An isoleucine near the start of the target chain lies in a loop, where side chains from two binder helices close around it. It marks one end of a site that continues along a target helix. The target is a core-binding (CB) domain-containing protein from Enterococcaceae, possibly a single domain of it, and the binder is an 84-residue minibinder.

Target sequence: MVINIDFQSSLIEMELTDRARGLTEKSIKKNNKVLNMFFRYLEDQFQISSLDQLKLAHIKMFKAYKKGEENAESYVNVFLRSIRAMCIYAENEDYMTQQENSTLRVKWMKRAKENS

Starting binder: DEAALEALEDEADEEAENIDLEGLSFEEARQKLGQRLKEMLLKGKEIMETADQALMRRIVRALKRFRAQLNRRLAEVAEEQAQQ

Modelled complex:
């Protein structure tokens, strides 16, 4: 049993952990920006605010949303990379089980040349 | 400053031991403990703004120790309610 952590607390804890292990301020700010956009989307579209509410469908819909904005595939993958890093952090800190994380996997967007 | 870290550790230990969960449902206790974690994370973030790398690691360690203490309090609530 673990306490429930809302998205903002998750970001703060992750930020402090990353800073303490020596990640650059630029890297931390980039990750925070990406994840805040994701969390705002979740709050606005699904009225969820904590990691225990996160489902695969939410991530798939966010991916589709970013694709619908006609973003480059590599840009969408920046978001998916940060989301995956957050899920790994959550598993490492016992906010999610390995089973829960395995259900949150979303396929990366493939570049056309790499698919051929 | 080392004194700020020591104050944080003392406050965290006192809060973890003394937070009143009497009469709360599991979900109410879980939410109260989550709010206390958030408050402590924000205090740690303030200290981190002027800390060197070694102190930053110690602050994070203290915050995660606090989280573990809160998780133990929550587990006790769950165990008590399962035995009712």
């Amino acid at each position: 049993m673990v306490i429930n952590i809302d998205f903002q607390s998750s970001l703060i804890e992750m930020e402090l952990t990353d800073r303490a292990r020596g990640l650059t301020e630029k890297s931390i700010k980039k990750n925070n920006k990406v994840l805040n956009m994701f969390f705002r989307y979740l709050e606005d579209q699904f009225q969820i605010s904590s990691l225990d509410q996160l489902k695969l469908a939410h991530i798939k819909m966010f991916k589709a949303y970013k694709k619908g904005e006609e973003n480059a595939e590599s840009y969408v993958n920046v978001f998916l990379r940060s989301i995956r890093a957050m899920c790994i952090y959550a598993e490492n800190e016992d906010y999610m089980t390995q089973q829960e994380n395995s259900t949150l996997r979303v396929k990366w967007m493939k570049r056309a040349k790499e698919n051929s | 400053d080392e004194a700020a870290l020591e104050a944080l550790e003392d406050e965290a230990d006192e809060e973890a031991e003394n937070i009143d969960l009497e009469g709360l449902s599991f979900e109410e206790a879980r939410q109260k403990l989550g709010q206390r974690l958030k408050e402590m994370l924000l205090k740690g973030k303030e200290i981190m703004e002027t800390a060197d790398q070694a102190l930053m690691r110690r602050i994070v360690r203290a915050l995660k120790r606090f989280r573990a203490q809160l998780n133990r309090r929550l587990a006790e609530v769950a165990e008590e309610q399962a035995q009712q």

All structures and binding changes here are computed, and none has been confirmed by measurement.

The isoleucine is the target's Ile3, surrounded by the binder's Arg30, Leu33, Leu37, Leu70 and Leu74. From there, binder helices 2 and 3 follow the target helix toward its Arg19 and Ala20. Each trial makes replacements in the parent, the best binder so far, and is compared with it.

## Trial 1: Arg57

We begin with glutamine in place of Arg57, a helix 3 residue that rests against the target's Ala20. The prediction flags no real change in affinity, so the parent stays. Gln57 rests against the same alanine. A methyl group has no use for a positive charge, and either side chain can probably supply the small surface it needs.

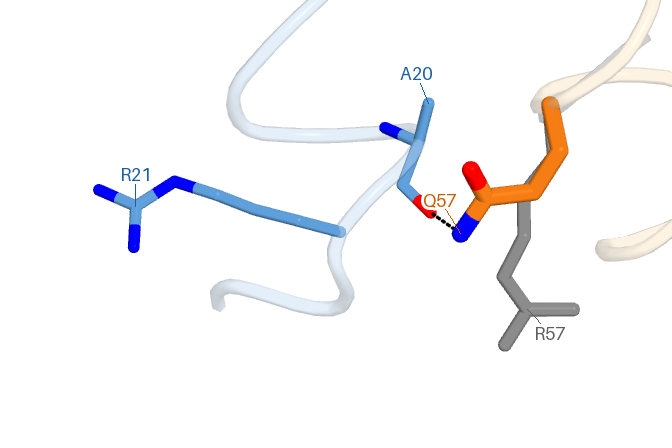
Glutamine (orange) in place of the binder's Arg57 (gray), with the target's Ala20 and Arg21 in blue. Dashes in these pictures mark polar contacts in a single prediction; only those that persist from model to model count as bonds in the text.

## Trial 2: Val60 and Arg67

Helix 3 receives alanine in place of Val60 and methionine in place of Arg67. The valine packs against the target's Leu16, Thr17 and Ala20. The arginine forms salt bridges with the target's Glu13 and Glu93 and hydrogen-bonds to its Tyr95.

The thing to know about this pair is that it greatly weakens the predicted interaction, and it is discarded. Ala60 only grazes Leu16 and Ala20, while Met67 keeps just a packing contact with Glu13. Shrinking a nonpolar contact and removing a positive charge from between acidic groups could each be costly, and the trial cannot separate them.

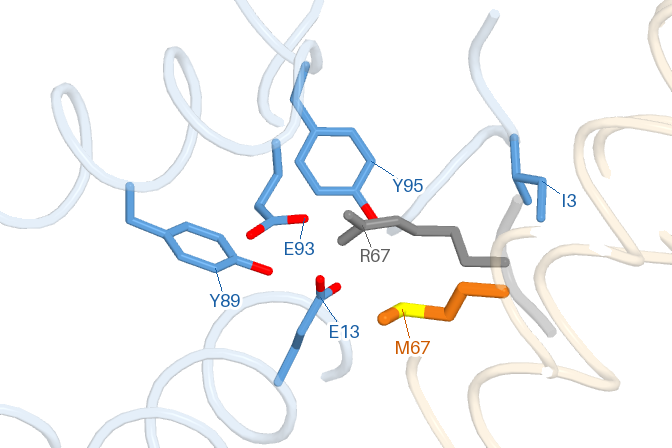
Methionine in place of Arg67, with the target's Ile3, Glu13, Tyr89, Glu93 and Tyr95.

## Trial 3: Met56

Next comes leucine in place of Met56, which lies on helix 3 against the target's Arg19 and Ala20. The variant matches the parent in predicted affinity and is not kept. Leu56 reaches both residues, and the binder's Met48 gains a contact nearby while its Lys45 and Val60 lose some. Leucine seems an adequate nonpolar substitute.

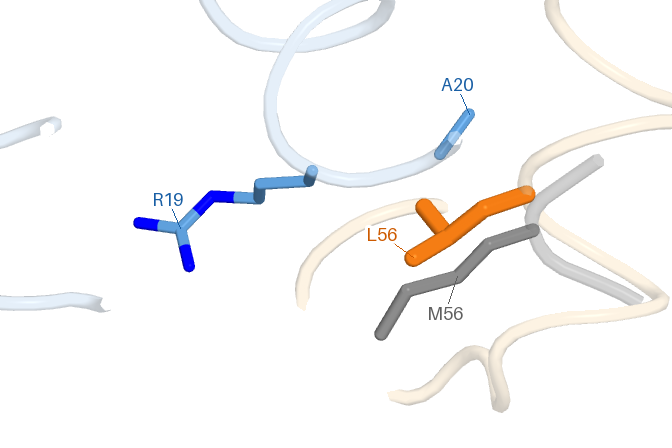
Leucine in place of Met56, beside the target's Arg19 and Ala20.

## Trial 4: Met56

At the same spot against the target's Arg19 and Ala20, we now have arginine in place of Met56. Looking at this replacement, the computed verdict on binding is neutral, and methionine remains. Arg56 packs against both partners despite sharing Arg19's charge. Methionine, leucine and arginine all offer a stretch of hydrocarbon, which may be all this position asks for.

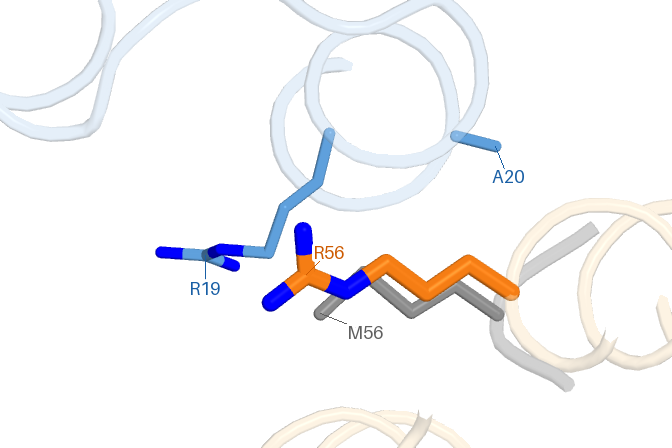
Arginine in place of Met56, beside the target's Arg19 and Ala20.

## Trial 5: Leu37 and Gly44

Helix 2 receives methionine in place of Leu37 and alanine in place of Gly44. The leucine touches the target's Ile3, and the glycine makes only glancing contact with its Leu16. For this pair, predicted binding is higher, and the variant becomes the parent.

Met37 keeps Ile3 and also reaches the target's Ile5, while Ala44 still only brushes Leu16. The binder's Arg67 gains contact with Ile3 and a hydrogen bond to the backbone of the target's Glu93, although its Lys64 loses a hydrogen bond to the target's Thr17. The longer, flexible methionine may fill the nonpolar space better, and alanine generally steadies a helix more than glycine does. Either or both could be responsible.

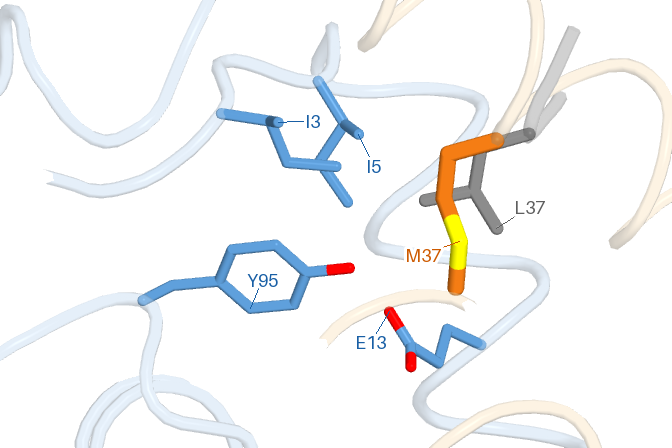
Methionine in place of Leu37, with the target's Ile3, Ile5, Glu13 and Tyr95.

## Trial 6: Lys38 and Lys45

Here helix 2 takes arginine in place of Lys38 and glutamate in place of Lys45. Lys38 forms a salt bridge with the target's Asp6 and touches its Ser9. Lys45 forms one with the target's Glu15 and touches its Ile12.

The pair is flagged as making little difference to predicted affinity, and both lysines stay. Arg38 preserves the old contacts. Glu45 still lies against Ile12 but gives up the salt bridge. That even a charge reversal is tolerated suggests the pairing with Glu15 contributes little.

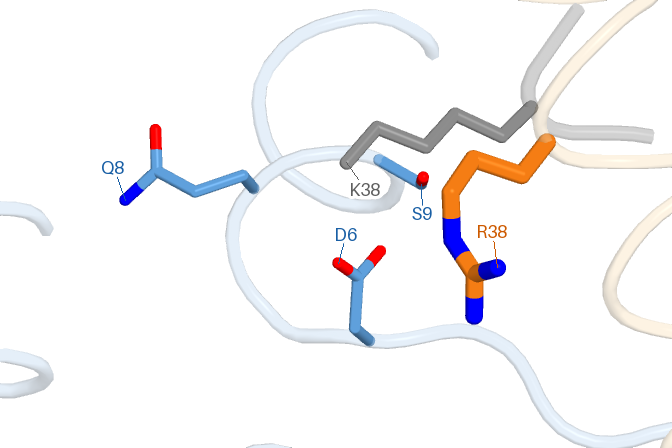
Arginine in place of Lys38, with the target's Asp6, Gln8 and Ser9.

## Trial 7: Lys38 and Lys45

Arginine in place of Lys38 now comes with leucine in place of Lys45. The lysines start as before, paired with the target's Asp6 and Glu15. What matters here is that the modelled interaction becomes much weaker, so the parent stands.

Arg38 again bridges to Asp6, and Leu45 packs against the target's Ile12 and Leu16. Since the previous trial also carried Arg38, the difference points to the leucine. Losing the Glu15 salt bridge is an unlikely cause, because glutamate loses it too. The position may prefer a polar tip that can face water, but the contacts do not explain so large a drop.

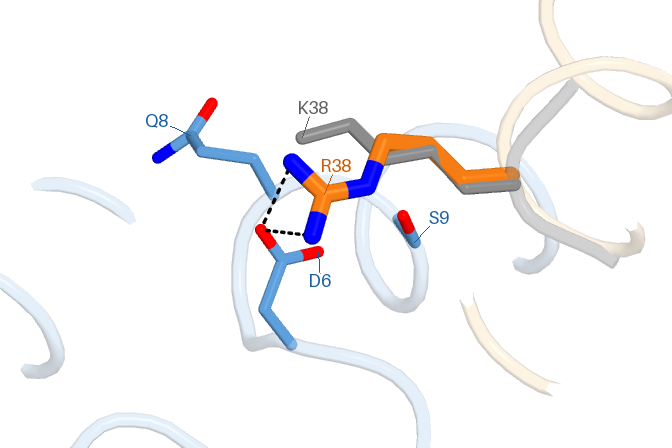
Arginine in place of Lys38 in the Leu45 variant, with the target's Asp6, Gln8 and Ser9.

## Trial 8: Met48

Late in helix 2 we put alanine in place of Met48, whose side chain packs against the target's Leu16 and Arg19. Predicted affinity increases relative to the parent, and Ala48 is carried forward.

The binder's backbone now accepts hydrogen bonds from Arg19, both at Ala48 and at Ala51 in the following loop. Its Met56 also comes into contact with Leu16. The likely reading is that the smaller side chain leaves Arg19 room to reach the end of the helix, where free carbonyl oxygens suit a positively charged group.

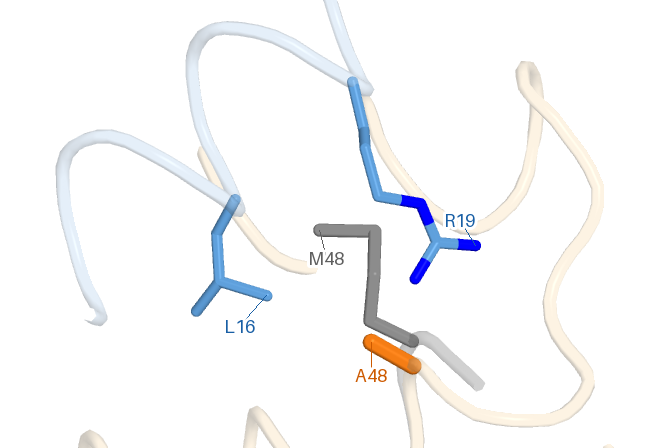
Alanine in place of Met48, with the target's Leu16 and Arg19.

## Trial 9: Gly34 and Leu74

This trial combines tyrosine in place of Gly34, on helix 2, with phenylalanine in place of Leu74, on helix 3. The glycine sits just at the edge of contact with the target's Ile3, Asn4 and Ile5, and the leucine packs against its Met1, Val2 and Ile3. The computed verdict on binding is strongly unfavorable, and neither is kept.

Tyr34 packs against Asn4 and Ile5 and hydrogen-bonds to the target's Asp6, but Phe74 retains only Met1. The binder's Arg30 loses its hold on Ile3 and on the Val2 backbone, and its Met37 loses Ile5. The rings probably crowd the target's loop out of position, though we cannot say which does more harm.

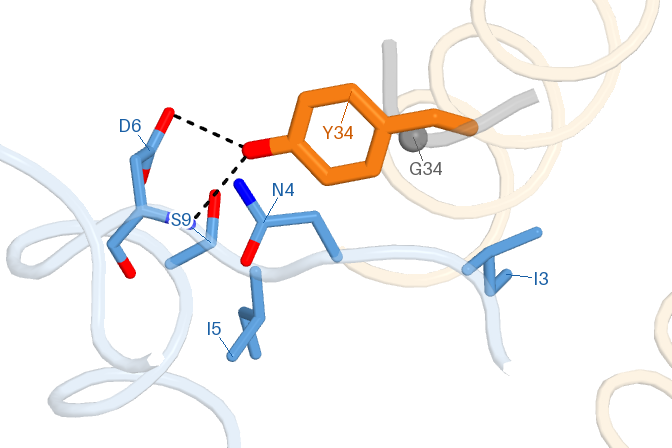
Tyrosine in place of Gly34, with the target's Ile3, Asn4, Ile5, Asp6 and Ser9.

## Trial 10: Gln31

Consider asparagine in place of Gln31, a helix 2 residue with no lasting contact with the target. For this replacement, predicted binding holds steady, and the parent is unchanged. Asn31 just skims the target's Asn4. Trading one amide for another at the rim presumably alters little.

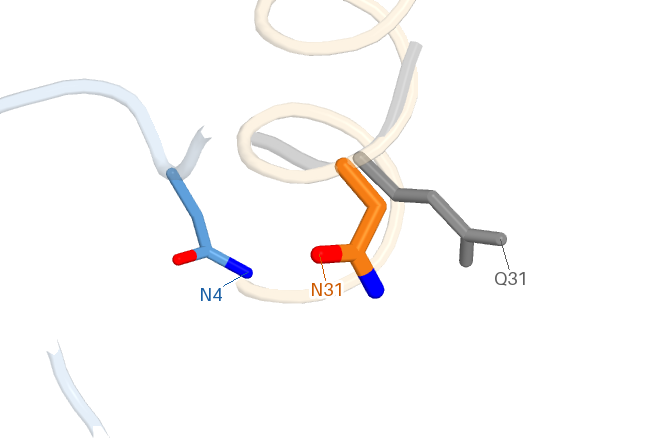
Asparagine in place of Gln31, near the target's Asn4.

## Trial 11: Lys45

Now we try arginine in place of Lys45, which in the current parent touches only the target's Ile12. The prediction flags this as roughly neutral for affinity, so lysine stays. Arg45 makes the same contact. Lysine, glutamate and arginine all combine a hydrocarbon stem with a charged tip, which fits the idea that polarity matters here more than the sign of the charge.

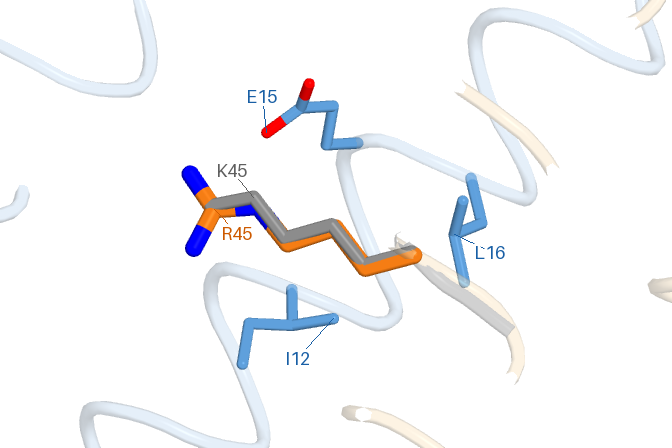
Arginine in place of Lys45, with the target's Ile12, Glu15 and Leu16.

## Trial 12: Arg57

Glutamine in place of Arg57 returns, this time in the parent carrying Met37, Ala44 and Ala48. The arginine still rests on the target's Ala20. The point to note is that the predicted interaction is left much as it was, and the replacement is dropped. Gln57 keeps the packing and adds a hydrogen bond to the Ala20 backbone. Such a bond at the edge of a site may merely replace one with water.

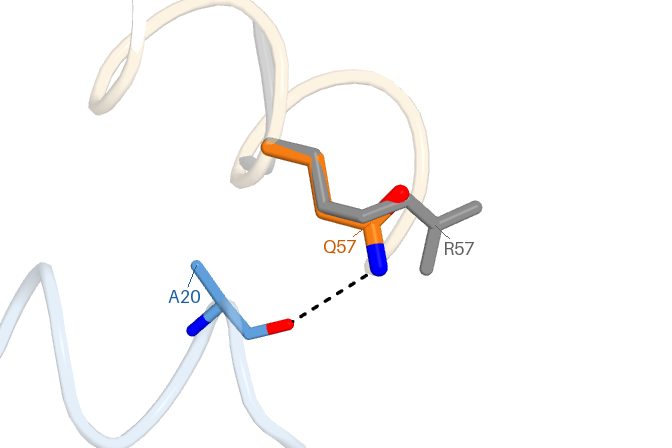
Glutamine in place of Arg57, beside the target's Ala20.

## Trial 13: Ala51

The loop between helices 2 and 3 takes serine in place of Ala51, whose backbone hydrogen-bonds to the target's Arg19. The variant is level with the parent in computed affinity, and alanine remains. Ser51 makes the same bond. Because the main chain supplies it, a small side-chain change probably goes unnoticed.

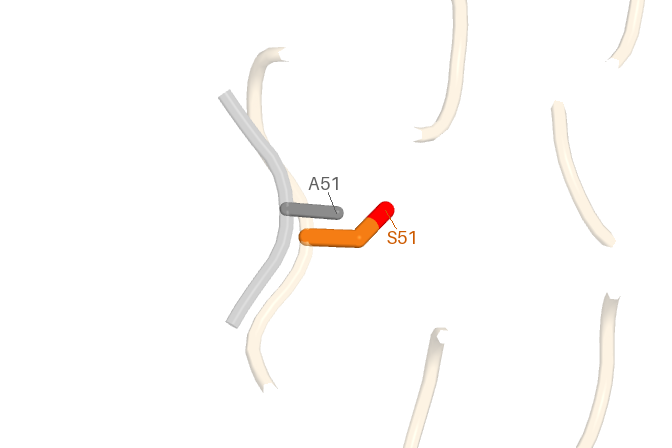
Serine in place of Ala51, with no target residue close enough to be drawn.

## Trial 14: Gln53

Early in helix 3 we put alanine in place of Gln53, which hydrogen-bonds to the backbone of the target's Ala20. The predicted verdict on binding is neutral, and the parent stays. Ala53 has no regular contact with the target, so the glutamine's bond appears dispensable.

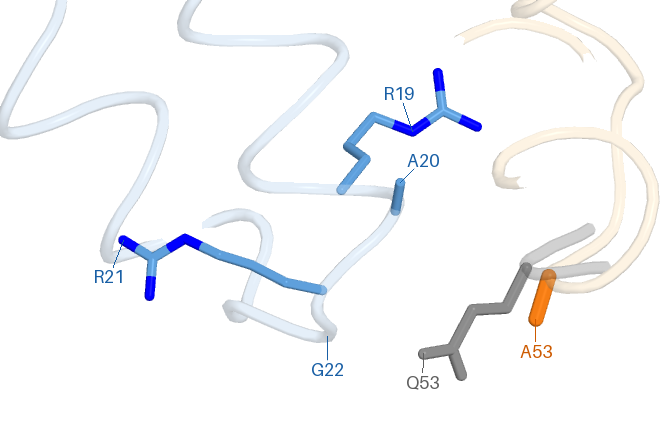
Alanine in place of Gln53, with the target's Arg19, Ala20, Arg21 and Gly22.

## Trial 15: Ala48 and Lys64

We next combine isoleucine in place of Ala48 with isoleucine in place of Lys64. The backbone of Ala48 hydrogen-bonds to the target's Arg19, while Lys64, on helix 3, hardly reaches the target's Glu93. For this pair, predicted binding is lower, and it is set aside.

Ile48 packs against the target's Leu16 and Arg19, much as methionine did. The backbone bonds at binder positions 48 and 51 disappear, as does Met56's contact with Leu16. Ile64 remains marginal. Renewed bulk at 48 is the plausible cause, in agreement with trial 8, but a cost from Ile64 cannot be excluded.

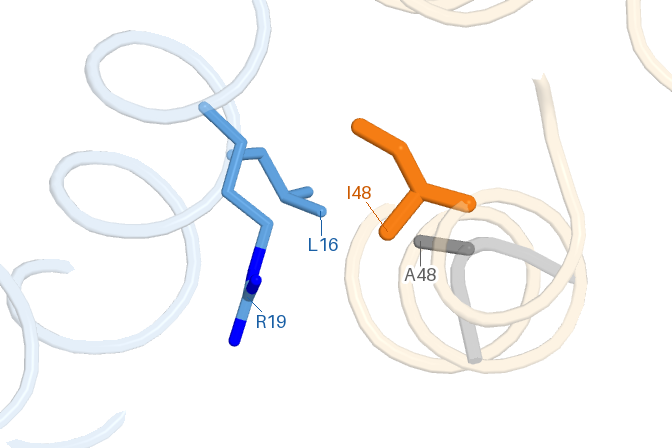
Isoleucine in place of Ala48, with the target's Leu16 and Arg19.

## Trial 16: Ala75

Further along helix 3 comes glutamate in place of Ala75, which touches the target's Met1. No appreciable shift in affinity is flagged by the prediction, and alanine stays. Glu75 also touches Met1, presumably leaving its charge in water.

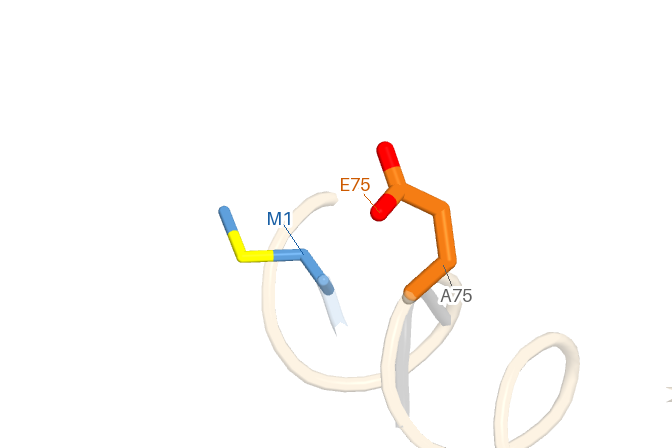
Glutamate in place of Ala75, beside the target's Met1.

## Trial 17: Gln53

This trial puts histidine in place of Gln53, the residue hydrogen-bonded to the backbone of the target's Ala20. The thing to know is that the modelled interaction is about as strong as before, so glutamine remains. His53 packs against Ala20 without the hydrogen bond. With glutamine, alanine and histidine faring alike, this position seems to carry little of the interface.

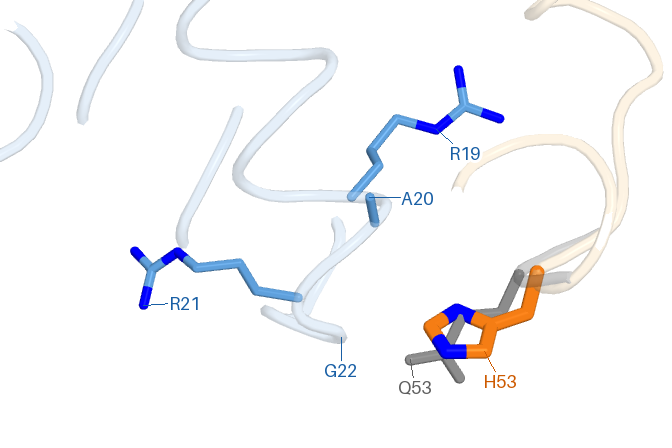
Histidine in place of Gln53, with the target's Arg19, Ala20, Arg21 and Gly22.

## The design and its target

The best design is the parent established in trial 8, which differs from the start by Met37, Ala44 and Ala48. It is predicted to bind far better than the starting binder, and its interface is modelled with confidence.

Final binder: DEAALEALEDEADEEAENIDLEGLSFEEARQKLGQRMKEMLLKAKEIAETADQALMRRIVRALKRFRAQLNRRLAEVAEEQAQQ

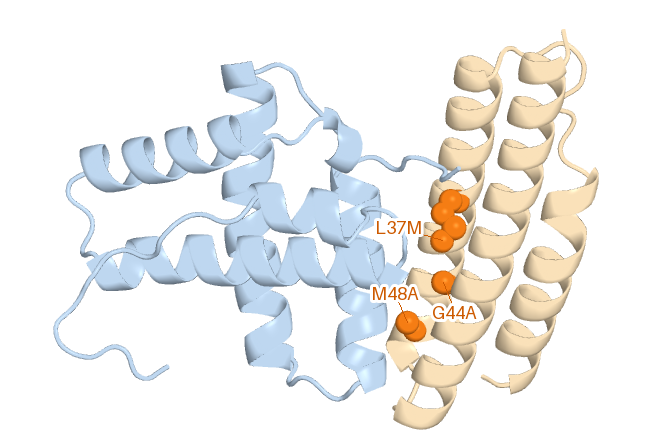
The final complex, with the target in pale blue, the binder in pale orange and the side chains that differ from the start as orange spheres.

Around the target's Ile3 and Ile5, the predictions favor a close, aliphatic fit from the binder's Leu33, Met37, Leu70 and Leu74, with Arg30 and Asn71 hydrogen-bonding to the loop's backbone. Met37 is favored together with Ala44, and aromatic rings at 34 and 74 together are best avoided.

Along the target helix, they favor keeping the binder's Val60 against Leu16, Thr17 and Ala20, and its Arg67 between Glu13 and Glu93, although these were tested only jointly. Lysine or arginine at binder position 38 pairs with the target's Asp6. Position 45 accepts either charge, but leucine there is disfavored.

Near the target's Arg19, the predictions favor a small side chain at binder position 48, leaving the backbone there and at 51 accessible, and a side chain with some hydrocarbon length at 56. Binder positions 31, 51, 53, 57 and 75 tolerate the replacements tried, with no predicted gain from extra contacts at the rim.